Researcher: The target is a DUF2511 domain-containing protein from Serratia, possibly just one domain of it: MKKILTTVLLTALFFSPVSFAKPPQVIEKSEYKGQWPFSFKEGALQCIKGGAFVLDYDSGKMYALTGLARSIASRVGALPLEPDSEVWLDDPNDPGSKISLSNMTSKALALCDE

The starting binder is an antibody Fv: VH: QVQLQESGPGLVKPSETLSLTCTVSGFSITSYNLHWVRQAPGKGLEWLGVIGIDGDTFYNTPFTSRLTISVDTSKNQFSLKLSSVTAADTAVYYCARGMPSQLAHWGQGTLVTVSS VL: EIVLTQSPDFQSVTPKEKVTITCRASQSVYDNLHWYQQKPDQSPKLLIKHAFILDSGIPSRFSGSGSGTDFTLTINSLEAEDAATYYCQQSYDDPWTFGQGTKLEIK

Predicted complex (target, then binder):
Amino acid sequence: MKKILTTVLLTALFFSPVSFAKPPQVIEKSEYKGQWPFSFKEGALQCIKGGAFVLDYDSGKMYALTGLARSIASRVGALPLEPDSEVWLDDPNDPGSKISLSNMTSKALALCDE
Amino acid sequence: QVQLQESGPGLVKPSETLSLTCTVSGFSITSYNLHWVRQAPGKGLEWLGVIGIDGDTFYNTPFTSRLTISVDTSKNQFSLKLSSVTAADTAVYYCARGMPSQLAHWGQGTLVTVSS
Amino acid sequence: EIVLTQSPDFQSVTPKEKVTITCRASQSVYDNLHWYQQKPDQSPKLLIKHAFILDSGIPSRFSGSGSGTDFTLTINSLEAEDAATYYCQQSYDDPWTFGQGTKLEIK
Repeated sequence: MKKILTTVLLTALFFSPVSFAKPPQVIEKSEYKGQWPFSFKEGALQCIKGGAFVLDYDSGKMYALTGLARSIASRVGALPLEPDSEVWLDDPNDPGSKISLSNMTSKALALCDE
Repeated sequence: QVQLQESGPGLVKPSETLSLTCTVSGFSITSYNLHWVRQAPGKGLEWLGVIGIDGDTFYNTPFTSRLTISVDTSKNQFSLKLSSVTAADTAVYYCARGMPSQLAHWGQGTLVTVSS
Repeated sequence: EIVLTQSPDFQSVTPKEKVTITCRASQSVYDNLHWYQQKPDQSPKLLIKHAFILDSGIPSRFSGSGSGTDFTLTINSLEAEDAATYYCQQSYDDPWTFGQGTKLEIK
């Protein structure tokens, strides 16, 4: 137990010297080309363990952008991003629809180092 | 107003199970990640674990075999059970609500002493 | 497990001076690093989120900087009520971990 557990734990501990994802990418509404989908004006896109996330700099809350991110959200302190969320804006050009997240999601996934 | 309050026995005998309840008000426990953190007298903070909005639990490595975090939604409460306690488990125990990657709201803490 | 090492463990400081406290992570946590203040017999209080975002109601003399493995909490023009123990905490990977703490006392 003691020495064997230490050996197993040391093996797990020795596999984390370098992150496999690119650094977070700052996003700003004022610099964004296209339709900005968020209620906040500044944030960062991030890939964590293959999942795509966005951090809202105003609130300090992080939101899952992909299914994988949603499945690990509680482990990294992120929230699911639901269609009724206040941070995901309605599309003024198409009442009843939300502004597409596809471009932001693609940008965040590009940070994953696979 | 968001409030969290720990309750439970202040004295627990070695080898028994430490059991605490966190009663919350001002929010629904189904909407936030809920954490337990402890602090041995004169020592630093030690994260014990979390129960997520989805019901999944994650425990700090030394506690994986002894710790259970659970939720009672009907009472707006969540709880901690730590089995097979020793004197090393003497600490102030805090419940906290995640926001969601940080611990923005904490209970007042409750001292649990493990002693014969 | 990601180990956070703070420096210094203890610092005796003069009011109105600038104070810096560092936190070094054993691997990159990117900006997923947060700072707390704890006064004696009180619960920890969140100060800074994601390396540099000040929590609501926190005085502007507090600031945070850094990314990756090296982080700094700065108190610009220390006040007497800032005497406390300060902790960094990472949320990048489970288990969440805290630094060992840095105790500030007033000279």

How does it sit?

Modeller: Every structure and outcome here comes from computational prediction, with nothing measured. H: and L: mark the binder's heavy and light chains, each numbered sequentially; target residues have no prefix.

On the light chain, L:Y30 lies against A21, P23 and P24, L:H50 against L55, and L:F52 and L:I53 against Y57. L:N32 hydrogen-bonds to Q46, L:Y92 covers I48, and L:D93 forms a salt bridge with K49. The heavy chain meets G60, K61, S74, R75 and G77, while L:K49 and L:W96 hydrogen-bond to the backbones of S59 and R75, respectively. Each step is compared with the template, meaning the best design so far.

Researcher: L:H50, in CDR-L2, rests on L55 in a target strand. Is L:H50→A predicted to be tolerated without loss of affinity?

Modeller: No, predicted affinity falls sharply. The variant has no reliable placement on the target. Alanine is probably too small to cover L55 as the ring does.

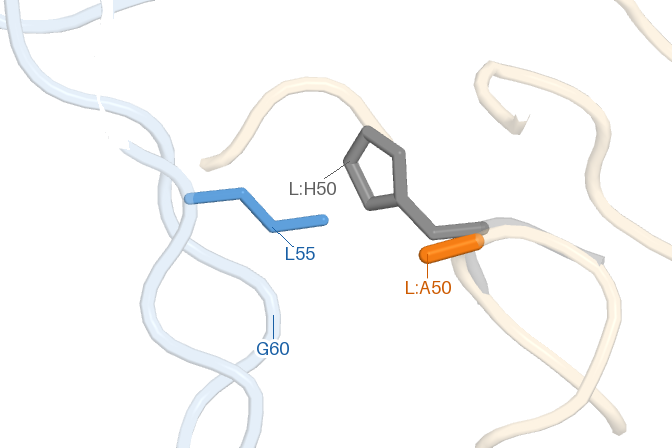
L:H50→A overlaid on the template's pose near L55 and G60, with the old side chain gray, the new one orange and target residues blue. In every panel, a dashed line is a polar contact in that particular model; only those that persist from model to model count as bonds in the text.

Researcher: L:D94, in CDR-L3, only grazes R75. Does L:D94→N outperform the template in modelled binding?

Modeller: No, it underperforms badly, and its position is uncertain. Asparagine has a similar shape but no charge, so attraction to R75 may matter more than that light contact suggests.

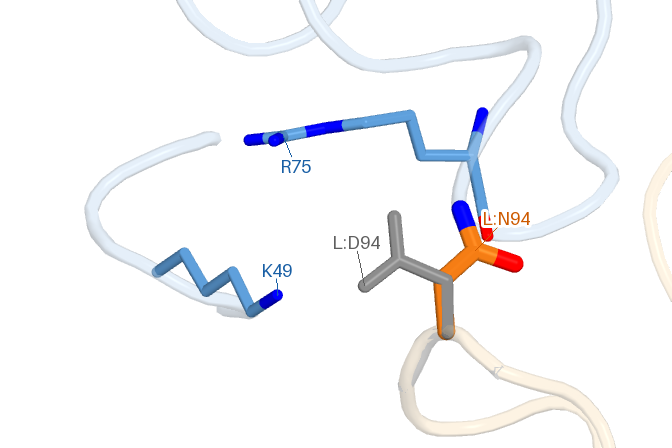
L:D94→N overlaid on the template's pose, beside K49 and R75.

Researcher: H:F58, in CDR-H2, lies against R75 on a target helix. In what direction, if any, would H:F58→Y move binding?

Modeller: Predicted binding stays about level, so the template stands. Tyrosine keeps the contact with R75, and its hydroxyl apparently adds little.

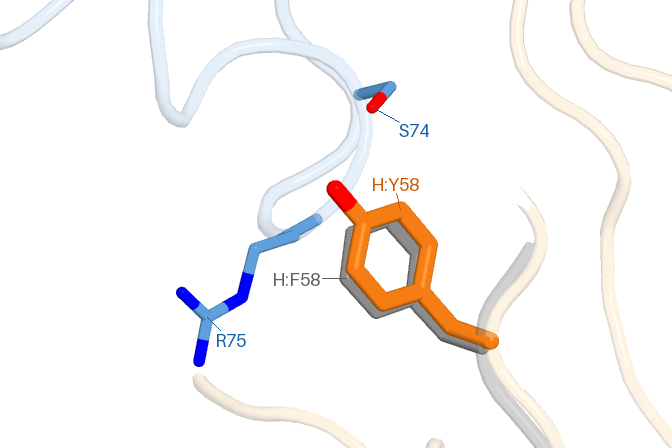
H:F58→Y beside S74 and R75.

Researcher: H:S101, in CDR-H3, sits against G77, their backbones hydrogen-bonded. Hypothetically, would H:S101→P make binding worse or better?

Modeller: Neither, by prediction, and serine stays. Proline still touches G77 but loses the backbone bond, which suggests that a close fit matters more here than that bond.

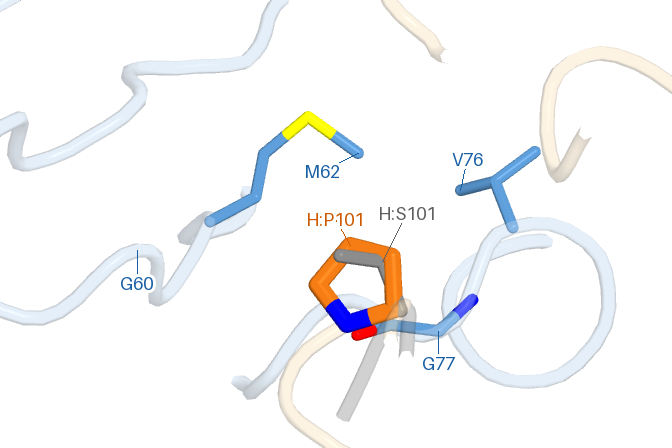
H:S101→P among G60, M62, V76 and G77.

Researcher: At that same contact with G77, might H:S101→W be expected to bind more poorly?

Modeller: Yes, far poorer binding is expected. No dependable arrangement emerges for the complex. The bulky indole probably cannot fit where the backbones approach so closely.

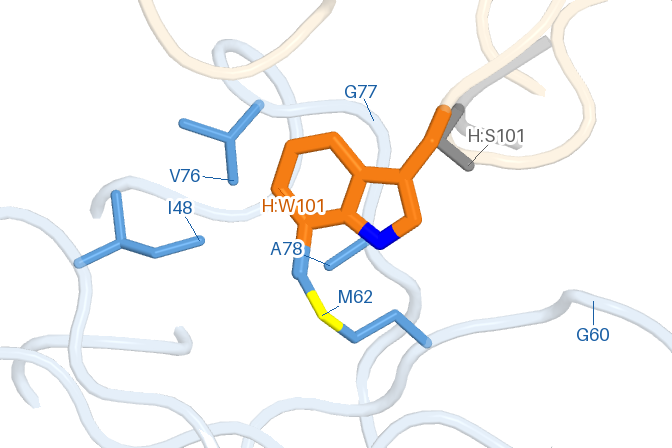
H:S101→W with surrounding target residues, including M62, V76 and G77.

Researcher: H:N33, in CDR-H1, touches S74. Is H:N33→H tolerated without loss of predicted affinity?

Modeller: Yes, and predicted affinity even improves, so this becomes the template. Histidine keeps S74, reaches G77 and hydrogen-bonds to the backbone of A78. Its polar ring seems to span the gap from the helix to the following loop better than asparagine does.

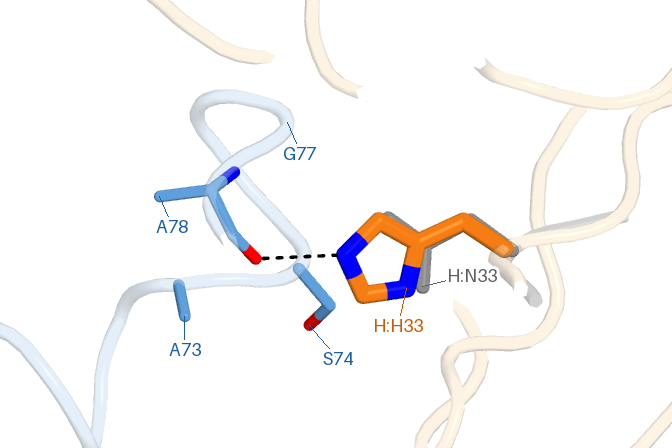
H:N33→H near A73, S74, G77 and A78.

Researcher: L:F52, in CDR-L2, leans on Y57. Does L:F52→L beat the template in computed binding?

Modeller: No, it falls far behind. Leucine makes no lasting target contact. Contacts appear elsewhere, H:H33 with A73, H:I53 with P80 and L:W96 with V76, without compensating. Y57 likely needs the reach and flat face of an aromatic partner.

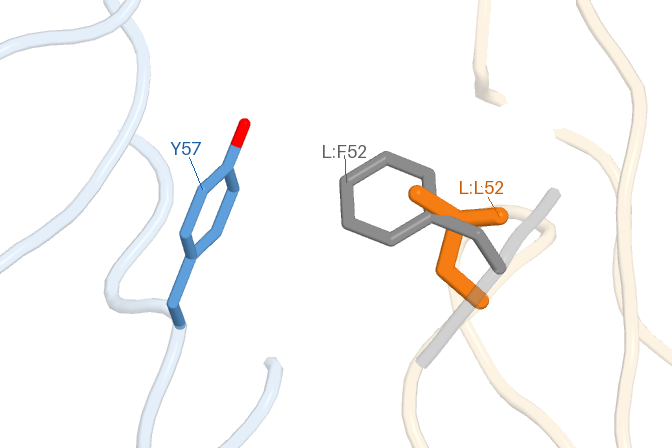
L:F52→L beside Y57.

Researcher: Back to L:H50, which rests on L55. Which way, if any, would L:H50→N move binding?

Modeller: Downward, in the prediction. Asparagine still touches L55, and H:Q102 gains a hydrogen bond to the G60 backbone, but L:D93 no longer packs against K49. Together with the alanine result, this suggests that a smaller side chain cannot fully replace the ring.

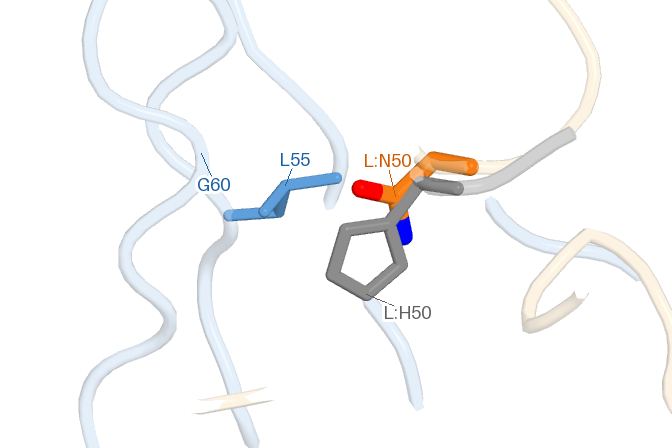
L:H50→N beside L55 and G60.

Researcher: H:V50, in CDR-H2, just brushes S74. Would H:V50→S make this a worse binder or a better one?

Modeller: Worse, as modelled. Serine has no consistent contact with the target, although H:I53 picks up P80. The contacts explain little here; valine may help support the neighbouring binder side chains.

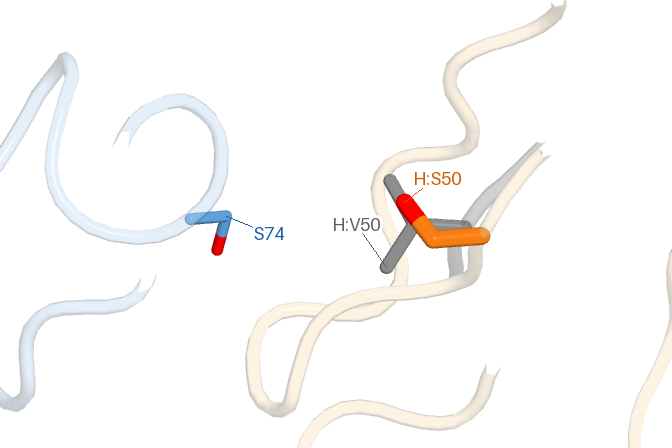
H:V50→S near S74.

Researcher: In this template, H:P100 of CDR-H3 nestles among K61, G77, A78 and L79. Should we expect H:P100→Q to bind more poorly?

Modeller: Yes, much weaker binding is predicted. Glutamine retains K61 and L79 but loses G77 and A78. Proline's compact ring probably fills this spot while also holding the binder loop in shape.

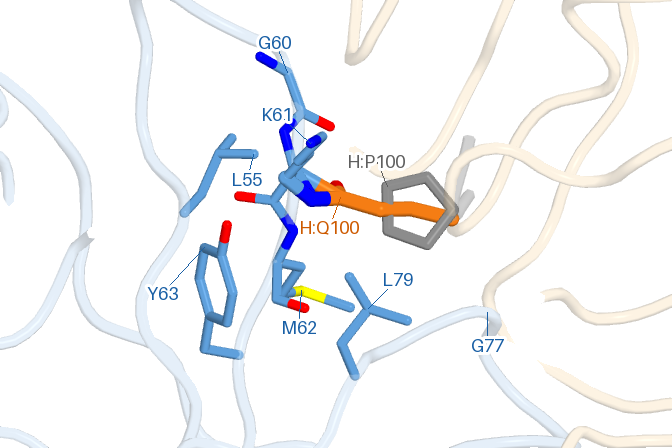
H:P100→Q with nearby target residues, including K61, G77 and L79.

Researcher: Its neighbour H:M99 lies against K61. Is H:M99→D tolerated without a predicted loss of affinity?

Modeller: Yes, and computed affinity rises greatly. The substitution joins H:H33 in the template. Aspartate only skims G60 and K61, and H:H33 loses its G77 contact, so packing does not explain the gain. A negative charge near the lysine may be favourable, though no salt bridge is modelled.

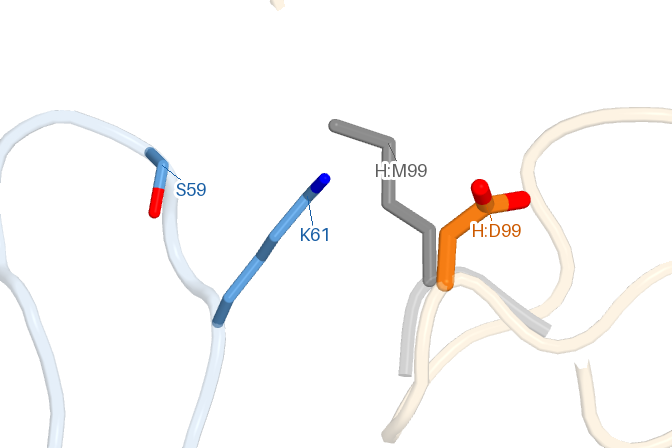
H:M99→D near S59 and K61.

Researcher: L:Y92, in CDR-L3, covers I48 on a target strand. Does L:Y92→D outperform the template in predicted binding?

Modeller: No, it does far worse, and the binder cannot be placed with confidence. Replacing a broad ring with a short, charged group probably leaves the hydrophobic I48 without a suitable partner.

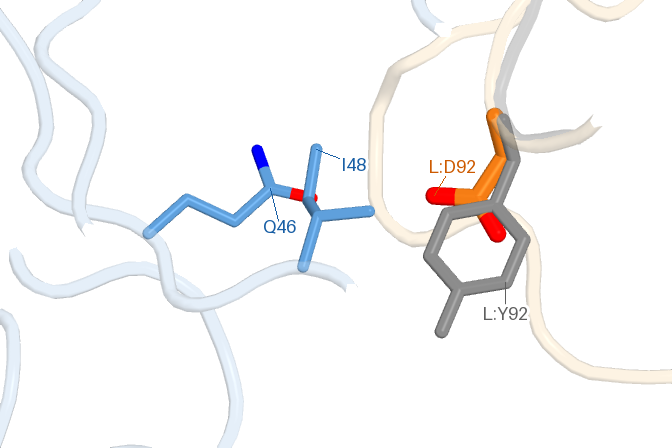
L:Y92→D overlaid on the template's pose, beside Q46 and I48.

Researcher: H:F58 still lies against R75. In what direction, if any, would H:F58→D shift binding?

Modeller: Modelled binding stays roughly where it is, and phenylalanine is kept. Aspartate touches R75 and forms a salt bridge with it, and H:D56 gains one to R75 too, while H:S101 loses a hydrogen bond to the G77 backbone. The charge pairing may only repay the cost of losing the ring and stripping water from charged groups.

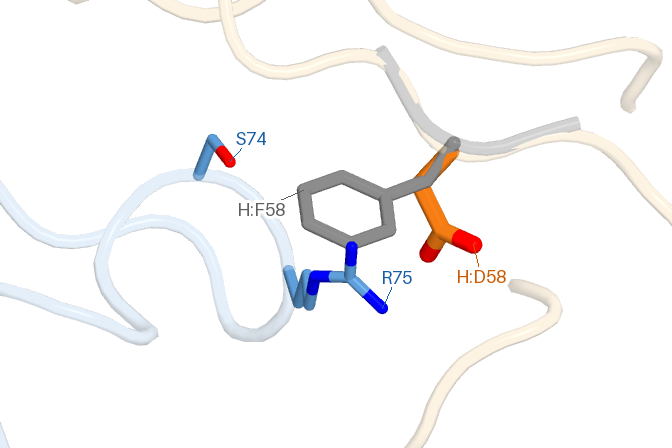
H:F58→D beside S74 and R75.

Researcher: H:Q102, in CDR-H3, now makes only glancing contact with G60. Hypothetically, would H:Q102→K worsen binding or improve it?

Modeller: It is predicted to worsen it greatly. Lysine hydrogen-bonds to the G60 backbone and H:H33 regains G77, but H:S101 loses a hydrogen bond to G77. Repulsion from nearby K61 is a plausible cause, consistent with the result for H:D99.

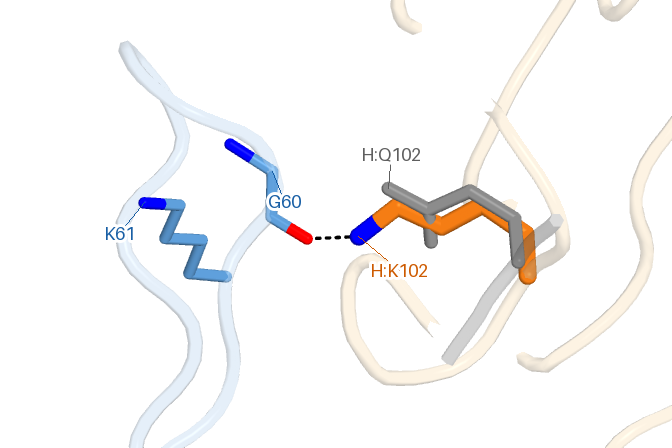
H:Q102→K beside G60 and K61.

Researcher: L:D94 now sits against R75 and forms a salt bridge with it. Might L:D94→E be expected to bind more poorly?

Modeller: Yes, a large drop is expected. Glutamate keeps both the contact and the salt bridge. H:S101 loses a hydrogen bond to G77, but that also happens with H:F58→D at no overall cost, so the contacts leave this unexplained. Given the asparagine result, both charge and short length appear to matter.

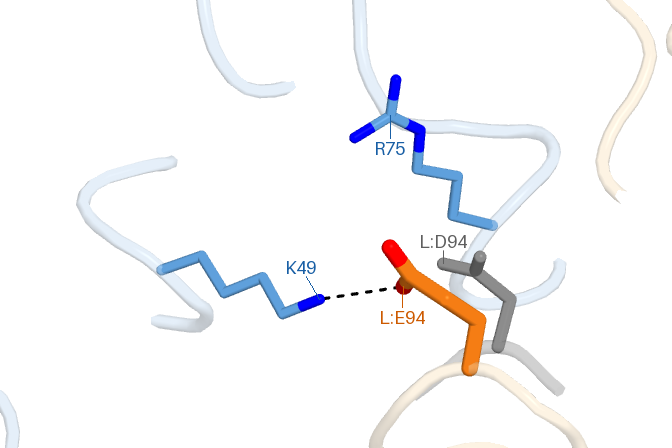
L:D94→E beside K49 and R75.

Researcher: H:S101 rests on G77 and now bonds to its backbone through both main chain and side chain. Is H:S101→Q tolerated without loss of modelled affinity?

Modeller: No, the predicted loss is large. Glutamine keeps the G77 contact and main-chain bond, reaches M62 and bonds to the V76 backbone, while H:H33 regains G77. However, the side-chain bond to G77 goes, H:P100 loses A78, and L:D31 loses its bond to Q46. As with tryptophan, extra bulk may disturb the surrounding fit.

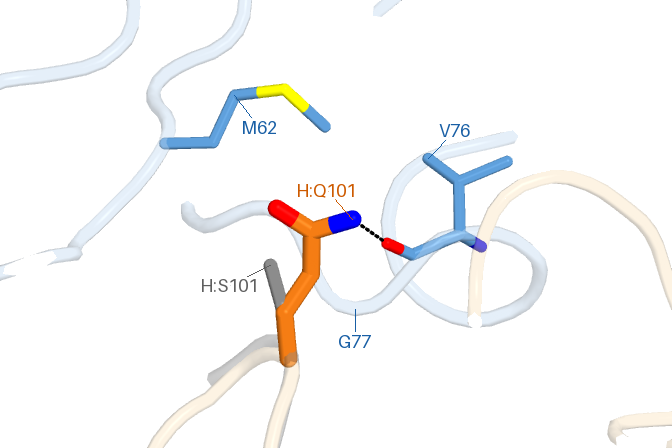
H:S101→Q among M62, V76 and G77.

Researcher: L:D31, in CDR-L1, hydrogen-bonds to Q46. Does L:D31→I outperform the template in predicted binding?

Modeller: Yes, it does, and it is carried forward. Isoleucine gives up the hydrogen bond and lies against P24 and Q46. Nonpolar contact with the proline ring is probably worth more than a polar bond for which water competes.

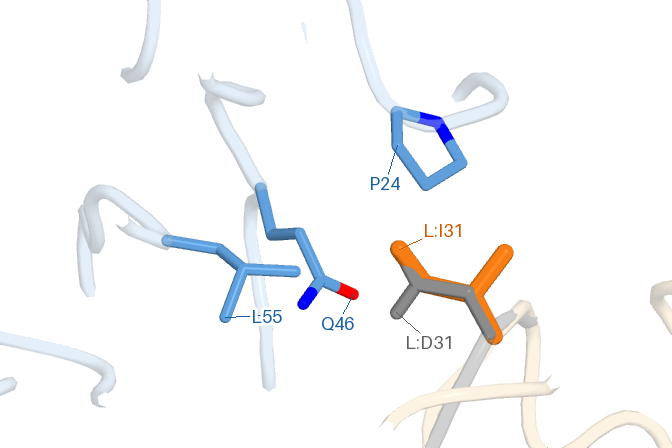
L:D31→I near P24, Q46 and L55.

Researcher: Which design ranks highest overall?

Modeller: The one combining H:N33→H, H:M99→D and L:D31→I. Its interface is confidently modelled, and it is predicted to bind far better than the start: VH: QVQLQESGPGLVKPSETLSLTCTVSGFSITSYHLHWVRQAPGKGLEWLGVIGIDGDTFYNTPFTSRLTISVDTSKNQFSLKLSSVTAADTAVYYCARGDPSQLAHWGQGTLVTVSS VL: EIVLTQSPDFQSVTPKEKVTITCRASQSVYINLHWYQQKPDQSPKLLIKHAFILDSGIPSRFSGSGSGTDFTLTINSLEAEDAATYYCQQSYDDPWTFGQGTKLEIK

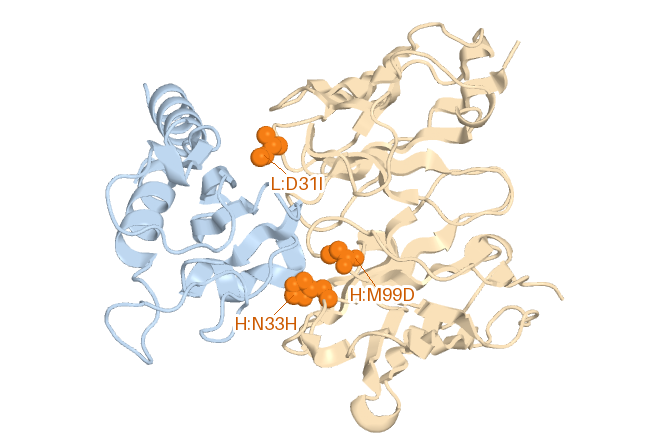
The whole final complex, with the target pale blue, the binder pale orange and the side chains of H:H33, H:D99 and L:I31 as orange spheres.

Researcher: What does this target want from a binder?

Modeller: The predictions favour rings against its hydrophobic side chains: L:H50 on L55, L:F52 on Y57 and L:Y92 on I48, with nonpolar L:I31 beside P24. Around G77 they favour compact residues at H:100 and H:101, and histidine at H:33 reaching the A78 backbone. They also favour aspartate at H:99 near K61 and at L:94 near R75. H:58 is permissive, with phenylalanine, tyrosine and aspartate faring alike. L:Y30, L:N32, L:K49, L:I53, L:D93 and L:W96 form part of the interface too, but no substitution tests them.

The predictions argue against trimming those rings, replacing H:P100 with glutamine, adding bulk at H:101 or putting lysine at H:102. Even a lightly touching residue such as H:V50 can matter, and a swap as mild as L:D94→E can be costly. Overall, they favour side chains of suitable size and charge over extra hydrogen bonds or salt bridges for their own sake.